A tryptophan sits in one of the helices of our target, just along the chain from a glutamate and an arginine. The target is a helix-turn-helix domain protein from Posidoniimonas corsicana, possibly one domain of the full protein, and its designed partner is an antibody Fv. Everything you will hear about structure and binding was computed, and none of it measured.

Here is the target: MQQTTRVLDSCRLPVIHIDTLAEHLRVERRWIINHWLKYDGPAGPCPHWRDGQNTFFHVGDLDEWTHRRCLPENR

And here is the starting Fv, numbered sequentially along each chain: VH: EVQLVESGGGLVKPGGSLKLSCAASGFTFSSYYMSWVRQTPEKRLEWVATINDDGSNQYYPDSVKGRFTISRDNAKNSLYLQMSSLRSEDTAMYYCARLNLLLDLTEDSRYWGQGTSVTVSS VL: EIVLTQSPALMAASPGEKVTITCSVSLSSGLGLLFWYQQKSETSPKPWIYGTSNLASGVPVRFSGSGSGTSYSLTISSMEAEDAATYYCQQQLGSLATFGGGTKLEIK

Predicted complex (target, then binder):
């Protein structure tokens, strides 16, 4: 049985909308688009998907992507 | 070389106001979010405010929201903190800072100024 | 609300001793990055470690950082007199910066 302690677990969903993410990070949507979705470093752009005009992220993908960017081979 | 130089600190009575300034050089100021961080006499470090690159959005913790206003003038490479309704707990060394906002993980991009002192005392 | 708790608040070490300073995060965002600062008397905090484990420019290789989730540490493999300072951990989550209470490290 796994137990986890995470800030994003307080959202009660494994999925987060880009505007909710921007609010949590205290940045604008365009910041996320320009620096995460258009990220061109070795780790690749932030994983996401779209449904019409809405952009979504799996919380686990955000965590894993952030970890990947910190690895020595991706710096 | 990145440089951040704060000024405008001083002694002020509770309920008073003070405006801090920070002169930035050595980088494209208008491309970065900028922050104020303070260090209390008890040596605690506290985030105070952040402003986005074009100055259109500002972010504050609850402890200063409504009392402090961060602003910038990109033509002058300058960052400001207008403080109002000052309390004794606002006594601190105030630092102008460029913090790492999950942007430049390939190298350390943090820079802090030398600070300017604010004392709020009767 | 995220709280960073550093332990110990104060310690001393003899030259050559291994030093470990810990930083616990009350909630892990998974998105937050952990940073360390060194501060000596009458100066501003200096960036020391970024992204949990990467040394800032000019930091001696005897320093290292590690950790994940809610538990992080800064380690000095062999204490030197110049390492006496206060060390702060810091988590950055977007614009939000949260700092630990500091660990004052003294030389014996």
């Amino acid at each position: 049985m796994q137990q986890t302690t995470r800030v994003l677990d307080s959202c009660r969903l494994p999925v987060i909308h880009i505007d909710t993410l921007a609010e949590h990070l205290r940045v604008e949507r365009r910041w996320i688009i320009n620096h995460w979705l258009k990220y061109d470093g070795p780790a690749g752009p932030c994983p996401h998907w779209r449904d019409g005009q809405n952009t979504f992220f799996h919380v686990g993908d955000l965590d894993e992507w952030t970890h990947r960017r910190c690895l020595p081979e991706n710096r | 070389e990145v440089q951040l130089v704060e000024s405008g600190g001083g002694l002020v009575k509770p309920g008073g106001s003070l405006k801090l300034s920070c002169a930035a050089s050595g980088f494209t100021f208008s491309s970065y979010y900028m922050s104020w961080v303070r260090q209390t006499p008890e040596k605690r470090l506290e985030w105070v405010a952040t402003i986005n690159d074009d100055g259109s959005n500002q972010y504050y913790p609850d402890s200063v929201k409504g009392r402090f206003t961060i602003s910038r003038d990109n033509a002058k490479n300058s960052l400001y903190l207008q403080m109002s309704s000052l309390r004794s707990e606002d006594t601190a060394m105030y630092y102008c800072a460029r913090l790492n906002l999950l942007l430049d993980l390939t190298e350390d991009s943090r820079y802090w100024g030398q600070g300017t002192s604010v004392t709020v005392s009767s | 609300e995220i709280v960073l708790t550093q332990s110990p608040a104060l310690m001393a070490a003899s030259p050559g001793e291994k030093v470990t300073i810990t930083c616990s995060v009350s909630l892990s965002s998974g998105l937050g990055l952990l940073f360390w600062y060194q501060q000596k008397s009458e100066t501003s905090p200096k960036p020391w470690i970024y992204g949990t484990s990467n040394l800032a420019s000019g930091v001696p290789v005897r320093f290292s950082g590690s950790g994940s989730g809610t538990s992080y540490s800064l380690t000095i493999s062999s204490m030197e007199a110049e390492d006496a300072a206060t060390y702060y951990c810091q988590q950055q989550l977007g614009s939000l910066a949260t700092f630990g209470g500091g660990t004052k490290l003294e030389i014996k």

In the starting model, heavy-chain CDR-H2 met the target's E28 and R30, while CDR-H3 lay against that tryptophan, W31, and reached R69. Light-chain CDR-L3 held the target's L25 and R26. Each step changed the best design so far, which I'll call the parent.

We began with heavy-chain L105->N and light-chain G51->P + S53->E + G94->E. The leucine had rested on target R69, the glycines had grazed C70 and L25, and the serine had no regular partner. For binding to the target, this set was predicted to be severely detrimental. No reliable pose emerged. Replacing two glycines may have strained the loops, but I can't single out a cause.

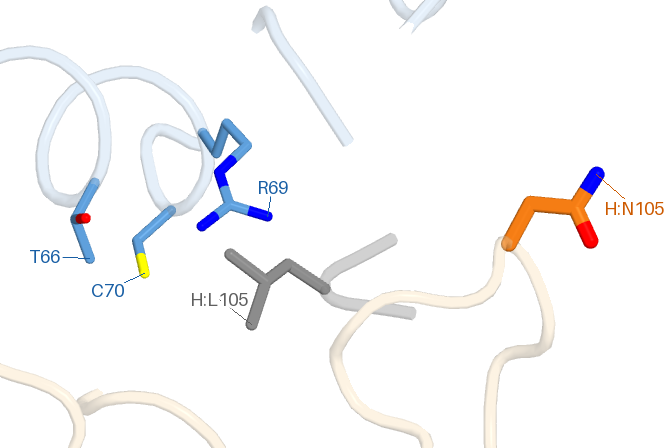
Heavy-chain L105->N is overlaid on the parent's pose near target T66, R69 and C70, with old side chains gray, new ones orange and target residues blue. These views use one predicted model apiece and draw its polar contacts as dashes; the description keeps to bonds found in a majority of the models.

Next came heavy-chain L102->M + L103->M and light-chain G30->D + G51->Y. L102 had lain against target W31 and W36 and hydrogen-bonded through its backbone to R69; the others made only glancing contacts. The variant probably bound as strongly as the parent, the model said, so the parent stayed. The methionines reached H35, W36 and R69, while the tyrosine found nothing. The aspartate formed a salt bridge with R6 but sat near the like-charged D63, perhaps cancelling the gain.

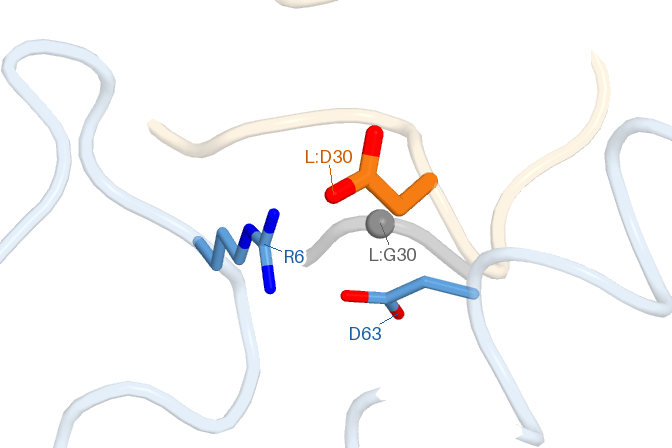
Light-chain G30->D is shown with target R6 and D63.

Then we had heavy-chain D54->Y and light-chain G94->D, replacing a salt bridge to target R30 and a faint touch on L25. By the model's reckoning, this was a far weaker binder than the parent. It had no dependable pose. Losing the charge pair could have hurt, as could putting an acid beside a hydrophobic leucine.

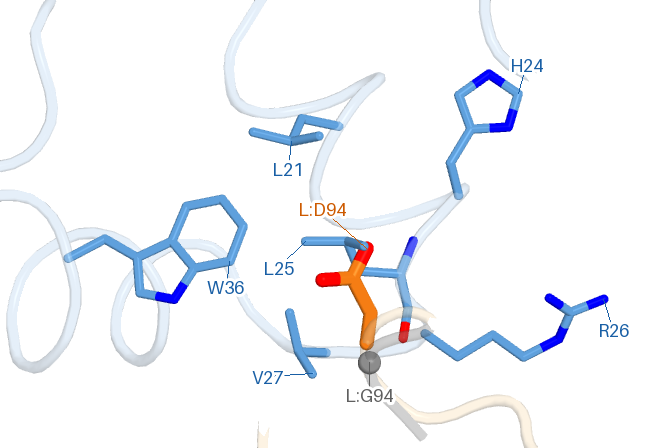
Light-chain G94->D is overlaid on the parent's pose near target L25, R26 and V27.

The following step combined heavy-chain L101->I + L103->E + T106->G with light-chain S29->F. L101 had leaned on target W31 and S29 on V7, while L103 and T106 skimmed R69 and R75. The predicted effect on binding was neutral, and nothing was kept. The isoleucine left W31, but the glutamate met H35 and the phenylalanine settled against L8 and C11, plausibly an even trade.

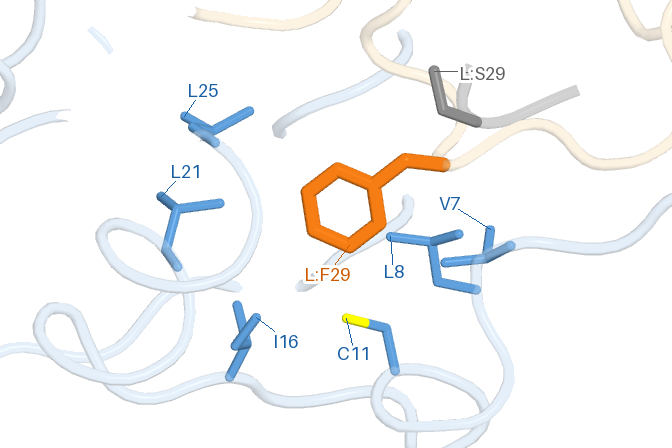
Light-chain S29->F appears with target V7, L8 and C11.

Now consider light-chain S95->V + L96->D. The serine had hydrogen-bonded to the target's backbone at L25 and R26, and both residues lay against R26. For binding, the pair was computed to be strongly detrimental. The model could not place this Fv with confidence. An aspartate near an arginine sounds attractive, but the existing hydrogen bonds and close fit may have mattered more.

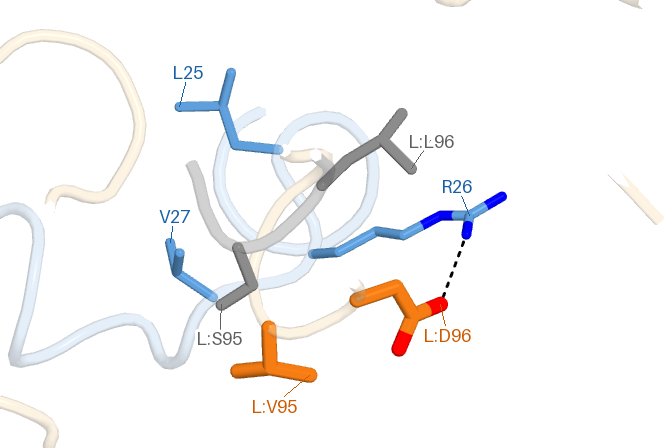
Light-chain S95->V + L96->D is shown beside target L25, R26 and V27.

We moved to heavy-chain L105->R and light-chain S53->F. Recall that the leucine rested on target R69 and the serine had no regular partner. According to the prediction, this variant probably bound much more strongly, and it became the parent. The phenylalanine nestled against H67, C70, L71 and P72, while the arginine only brushed R75. Heavy-chain L103 also gained a backbone hydrogen bond to R75 as light-chain N54 lost its bond there. Covering a largely hydrophobic patch seems the likeliest benefit, though the substitutions were not tested separately.

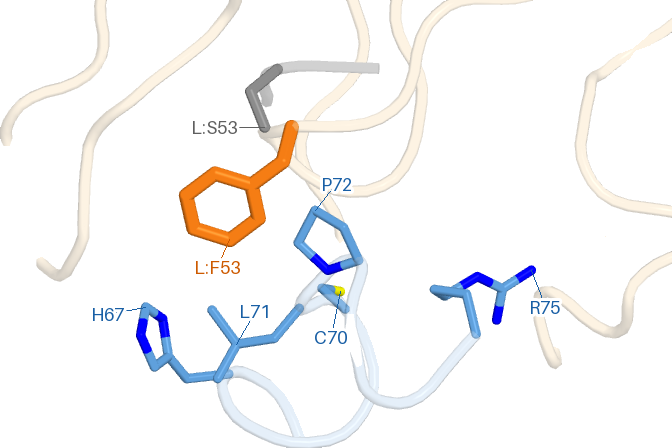
Light-chain S53->F appears with target H67, C70, L71 and P72.

Next were heavy-chain D53->I + D54->L and light-chain Y50->I. Both aspartates had formed salt bridges with target R30, and the framework tyrosine had grazed R75. The model reckoned this a weaker binder than the parent. None of the replacements held a contact, and heavy-chain Y59 lost its hydrogen bond to E28. Presumably hydrocarbon could not stand in for charge opposite an arginine.

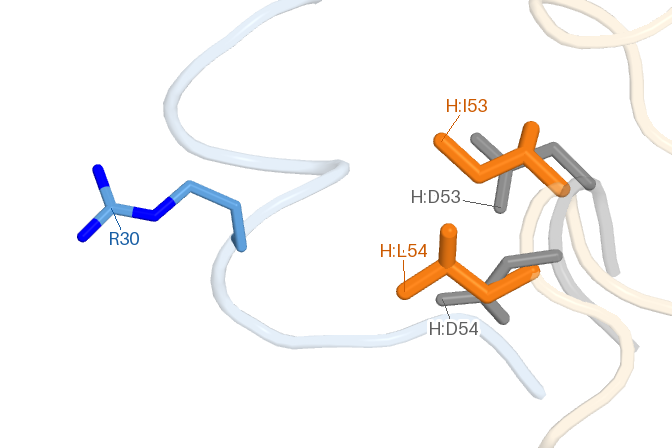
Heavy-chain D53->I + D54->L is shown with target R30.

Then came light-chain G30->S + G94->P. The first glycine had skimmed target D63 and T66, the second L25 and V27. The computed effect on binding was sharply detrimental. The serine met D63 and the proline touched L25, V27 and W31, but light-chain S95 lost its backbone bond to L25, light-chain L93 left L25, and heavy-chain L101 left W31. I suspect position 94 needed glycine's small size or flexibility.

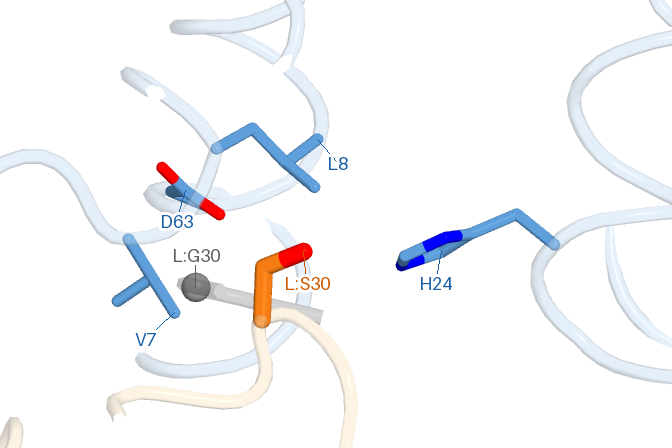
Light-chain G30->S appears near target V7, H24 and D63.

Another step joined heavy-chain Q58->K to light-chain G32->S + L33->S + F53->S. Q58 had no lasting contact, G32 and L33 lay lightly near target T66, and F53 covered the patch around L71. For binding, the combination was predicted to be highly detrimental. No trustworthy pose remained. Removing the ring probably contributed, but the starting design had docked with serine there, so the other substitutions likely mattered too.

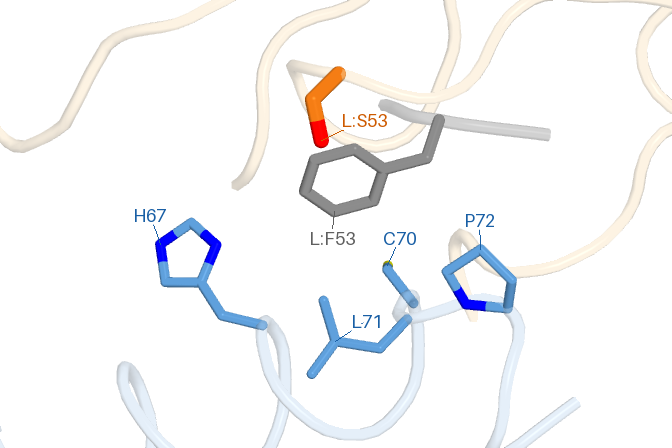
Light-chain F53->S is shown with target H67, C70, L71 and P72.

We then tried heavy-chain Y59->E and light-chain F53->L. The tyrosine had lain on target R26 and hydrogen-bonded to E28; the phenylalanine covered its patch as before. In the model, the variant probably bound far less strongly. The glutamate made a salt bridge with R26 but no bond to E28, and the leucine reached only L71. The new charge pair apparently could not repay what the two rings had supplied.

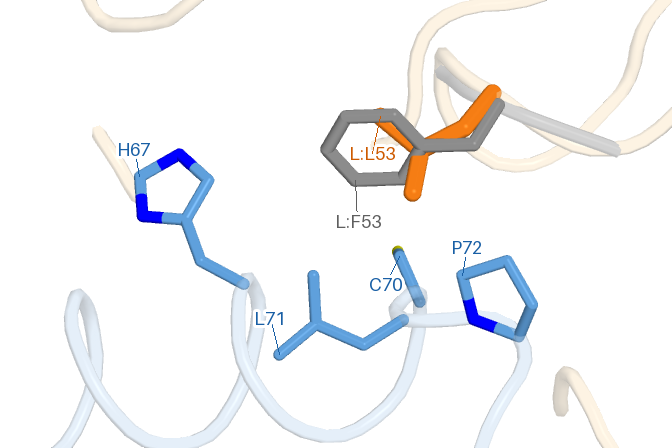
Light-chain F53->L appears with target H67, C70, L71 and P72.

Now take heavy-chain L101->H + D104->N, where the leucine had leaned on target W31 and the aspartate had brushed R75. By the model's reckoning, this was about as good a binder as the parent, which we retained. The histidine made no stable contact, while the asparagine lay against Y39. Twice now L101 had been replaced without a net predicted cost, suggesting its contact was dispensable.

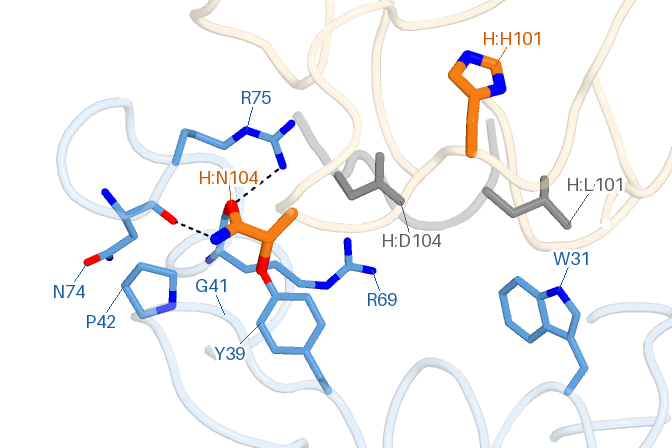
Heavy-chain L101->H + D104->N is shown with target W31, Y39 and R75.

After that came heavy-chain Y33->L + N52->S and light-chain G32->S. Y33 had rested on target V27 and W31, both it and N52 had hydrogen-bonded to E28, and G32 had grazed T66. The predicted effect on binding was heavily detrimental. The pose became uncertain. Leucine has no hydroxyl and serine has a shorter reach than asparagine, so E28 may have lost two partners at once.

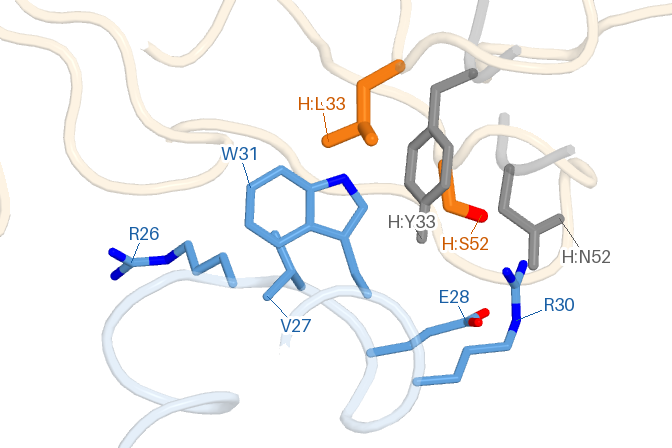
Heavy-chain Y33->L + N52->S appears with target V27, E28 and W31.

The next set was heavy-chain L102->V + R110->N and light-chain A97->P. In this parent, L102 lay against target H35 and Y39, with its backbone bonded to R69; the other two had no regular contact. For binding, the set was computed to be beneficial, and all three went forward. Valine kept those contacts and added W31, and heavy-chain L103 settled against C70. The compact side chain may have fitted better among the rings, though the other substitutions could have helped indirectly.

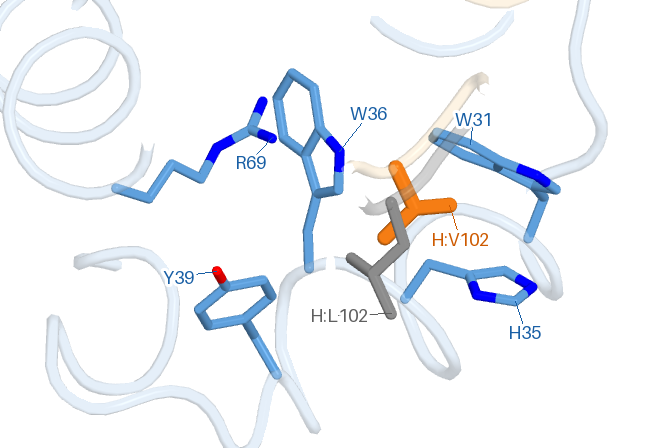
Heavy-chain L102->V is shown among target W31, H35, Y39 and R69.

We then examined heavy-chain Y33->R and light-chain G94->E. The tyrosine had bridged target V27, E28 and W31, and the glycine had skimmed L25 and V27. The variant probably bound far less strongly, going by the prediction. It gave no credible pose. Arginine might pair with E28, but it lacks tyrosine's ring, and position 94 was again a suspect.

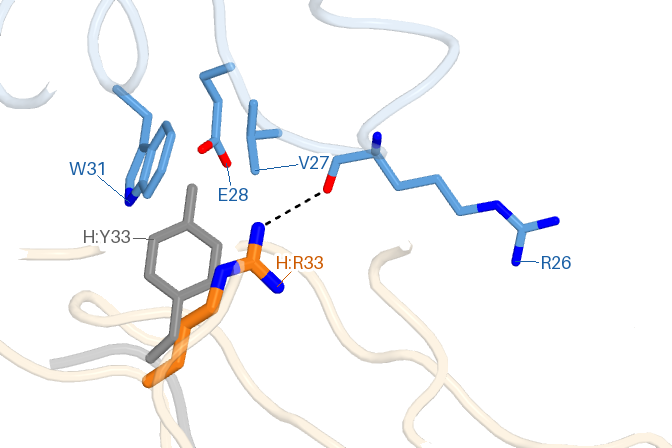
Heavy-chain Y33->R appears with target V27, E28 and W31.

Then came heavy-chain N57->S + Q58->K and light-chain L31->Q + L34->F. N57 had hydrogen-bonded to target E28, and L31 had lain against L25, W36 and L62; the others had no steady partners. The model reckoned this a stronger binder, making it the new parent. Serine kept the E28 bond, and glutamine still touched W36 while hydrogen-bonding to H24 and D63. The lysine and phenylalanine found no partners. An amide plausibly suited this partly polar spot, although four substitutions shared the result.

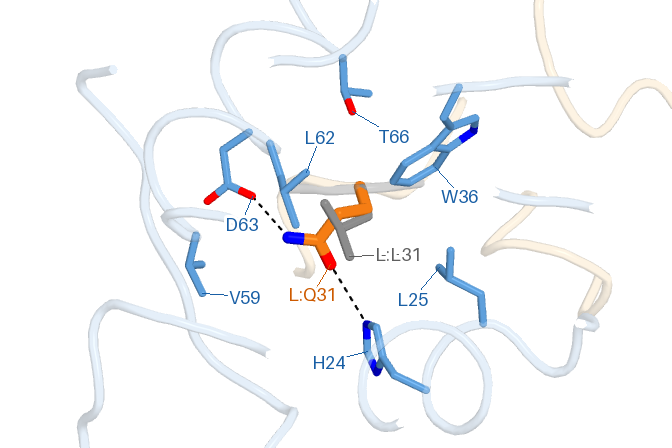
Light-chain L31->Q is shown with target H24, W36 and D63.

We turned to light-chain G30->N + Q31->K + L93->Y. G30 had grazed target D63 and T66, Q31 held the contacts I just described, and L93 rested on L25. The modelled effect on binding was detrimental. The asparagine merely brushed D63, the tyrosine lay on H24 and L25, and the lysine met L62 without pairing with D63. Losing glutamine's hydrogen bonds was a likely cost.

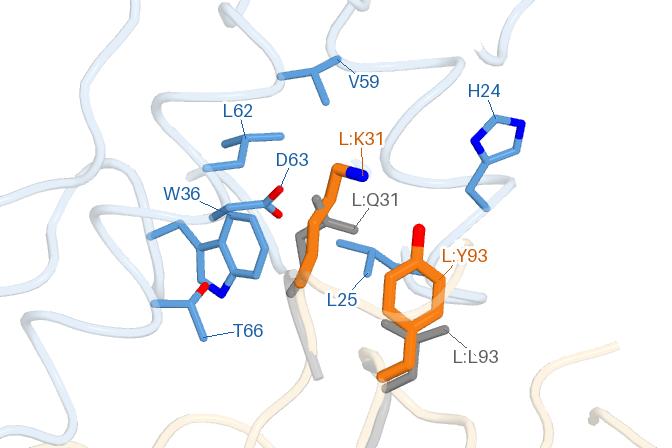
Light-chain Q31->K + L93->Y appears with target H24, L25, L62 and D63.

Consider also heavy-chain V102->F + L103->G + D104->G. The valine had sat among target W31, H35 and Y39, L103 against C70, and D104 against Y39, with the latter two backbones bonded to R75. For binding, this was predicted to be detrimental. Phenylalanine traded Y39 for V27, and the R75 bonds disappeared, though G103 bonded to R69. Two adjacent glycines may have loosened the loop.

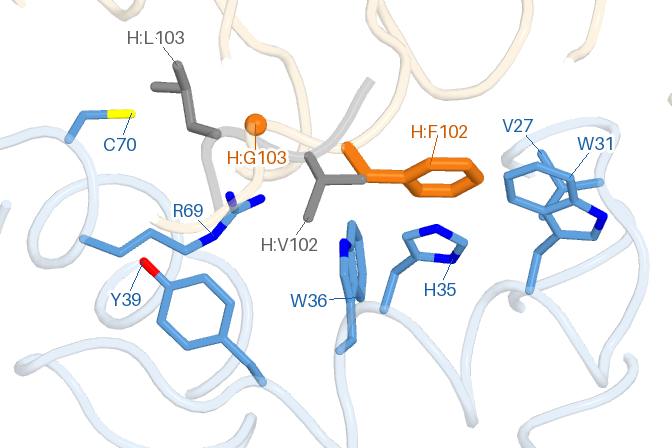
Heavy-chain V102->F + L103->G is shown with target V27, W31, Y39 and R69.

That left the parent standing as our best design, predicted with a confident interface to bind far better than the start. It carried heavy-chain N57->S + Q58->K + L102->V + L105->R + R110->N and light-chain L31->Q + L34->F + S53->F + A97->P.

Here is its sequence: VH: EVQLVESGGGLVKPGGSLKLSCAASGFTFSSYYMSWVRQTPEKRLEWVATINDDGSSKYYPDSVKGRFTISRDNAKNSLYLQMSSLRSEDTAMYYCARLNLVLDRTEDSNYWGQGTSVTVSS VL: EIVLTQSPALMAASPGEKVTITCSVSLSSGQGLFFWYQQKSETSPKPWIYGTFNLASGVPVRFSGSGSGTSYSLTISSMEAEDAATYYCQQQLGSLPTFGGGTKLEIK

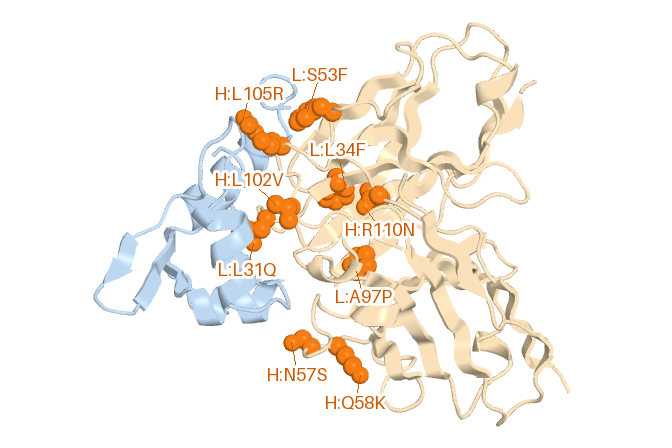
The final complex has the target in pale blue, the binder in pale orange and the changed side chains as orange spheres.

So what does this target want? Remembering that substitutions always came in groups, the predictions favor an aromatic ring at light-chain 53 over target H67, C70, L71 and P72, a compact hydrophobe at heavy-chain 102 among W31, H35 and Y39, and an amide at light-chain 31 for H24 and D63. They favor hydrogen-bond donors around E28, notably heavy-chain Y33 and N52, with tyrosine at heavy-chain 59 against R26 and aspartates at heavy-chain 53 and 54 facing R30. Light-chain S95 and L96 should stay against the target's L25 and R26.

They argue against replacing light-chain G94, putting consecutive glycines in the middle of CDR-H3, and giving up a well-fitted ring or hydrogen bond for the promise of a salt bridge.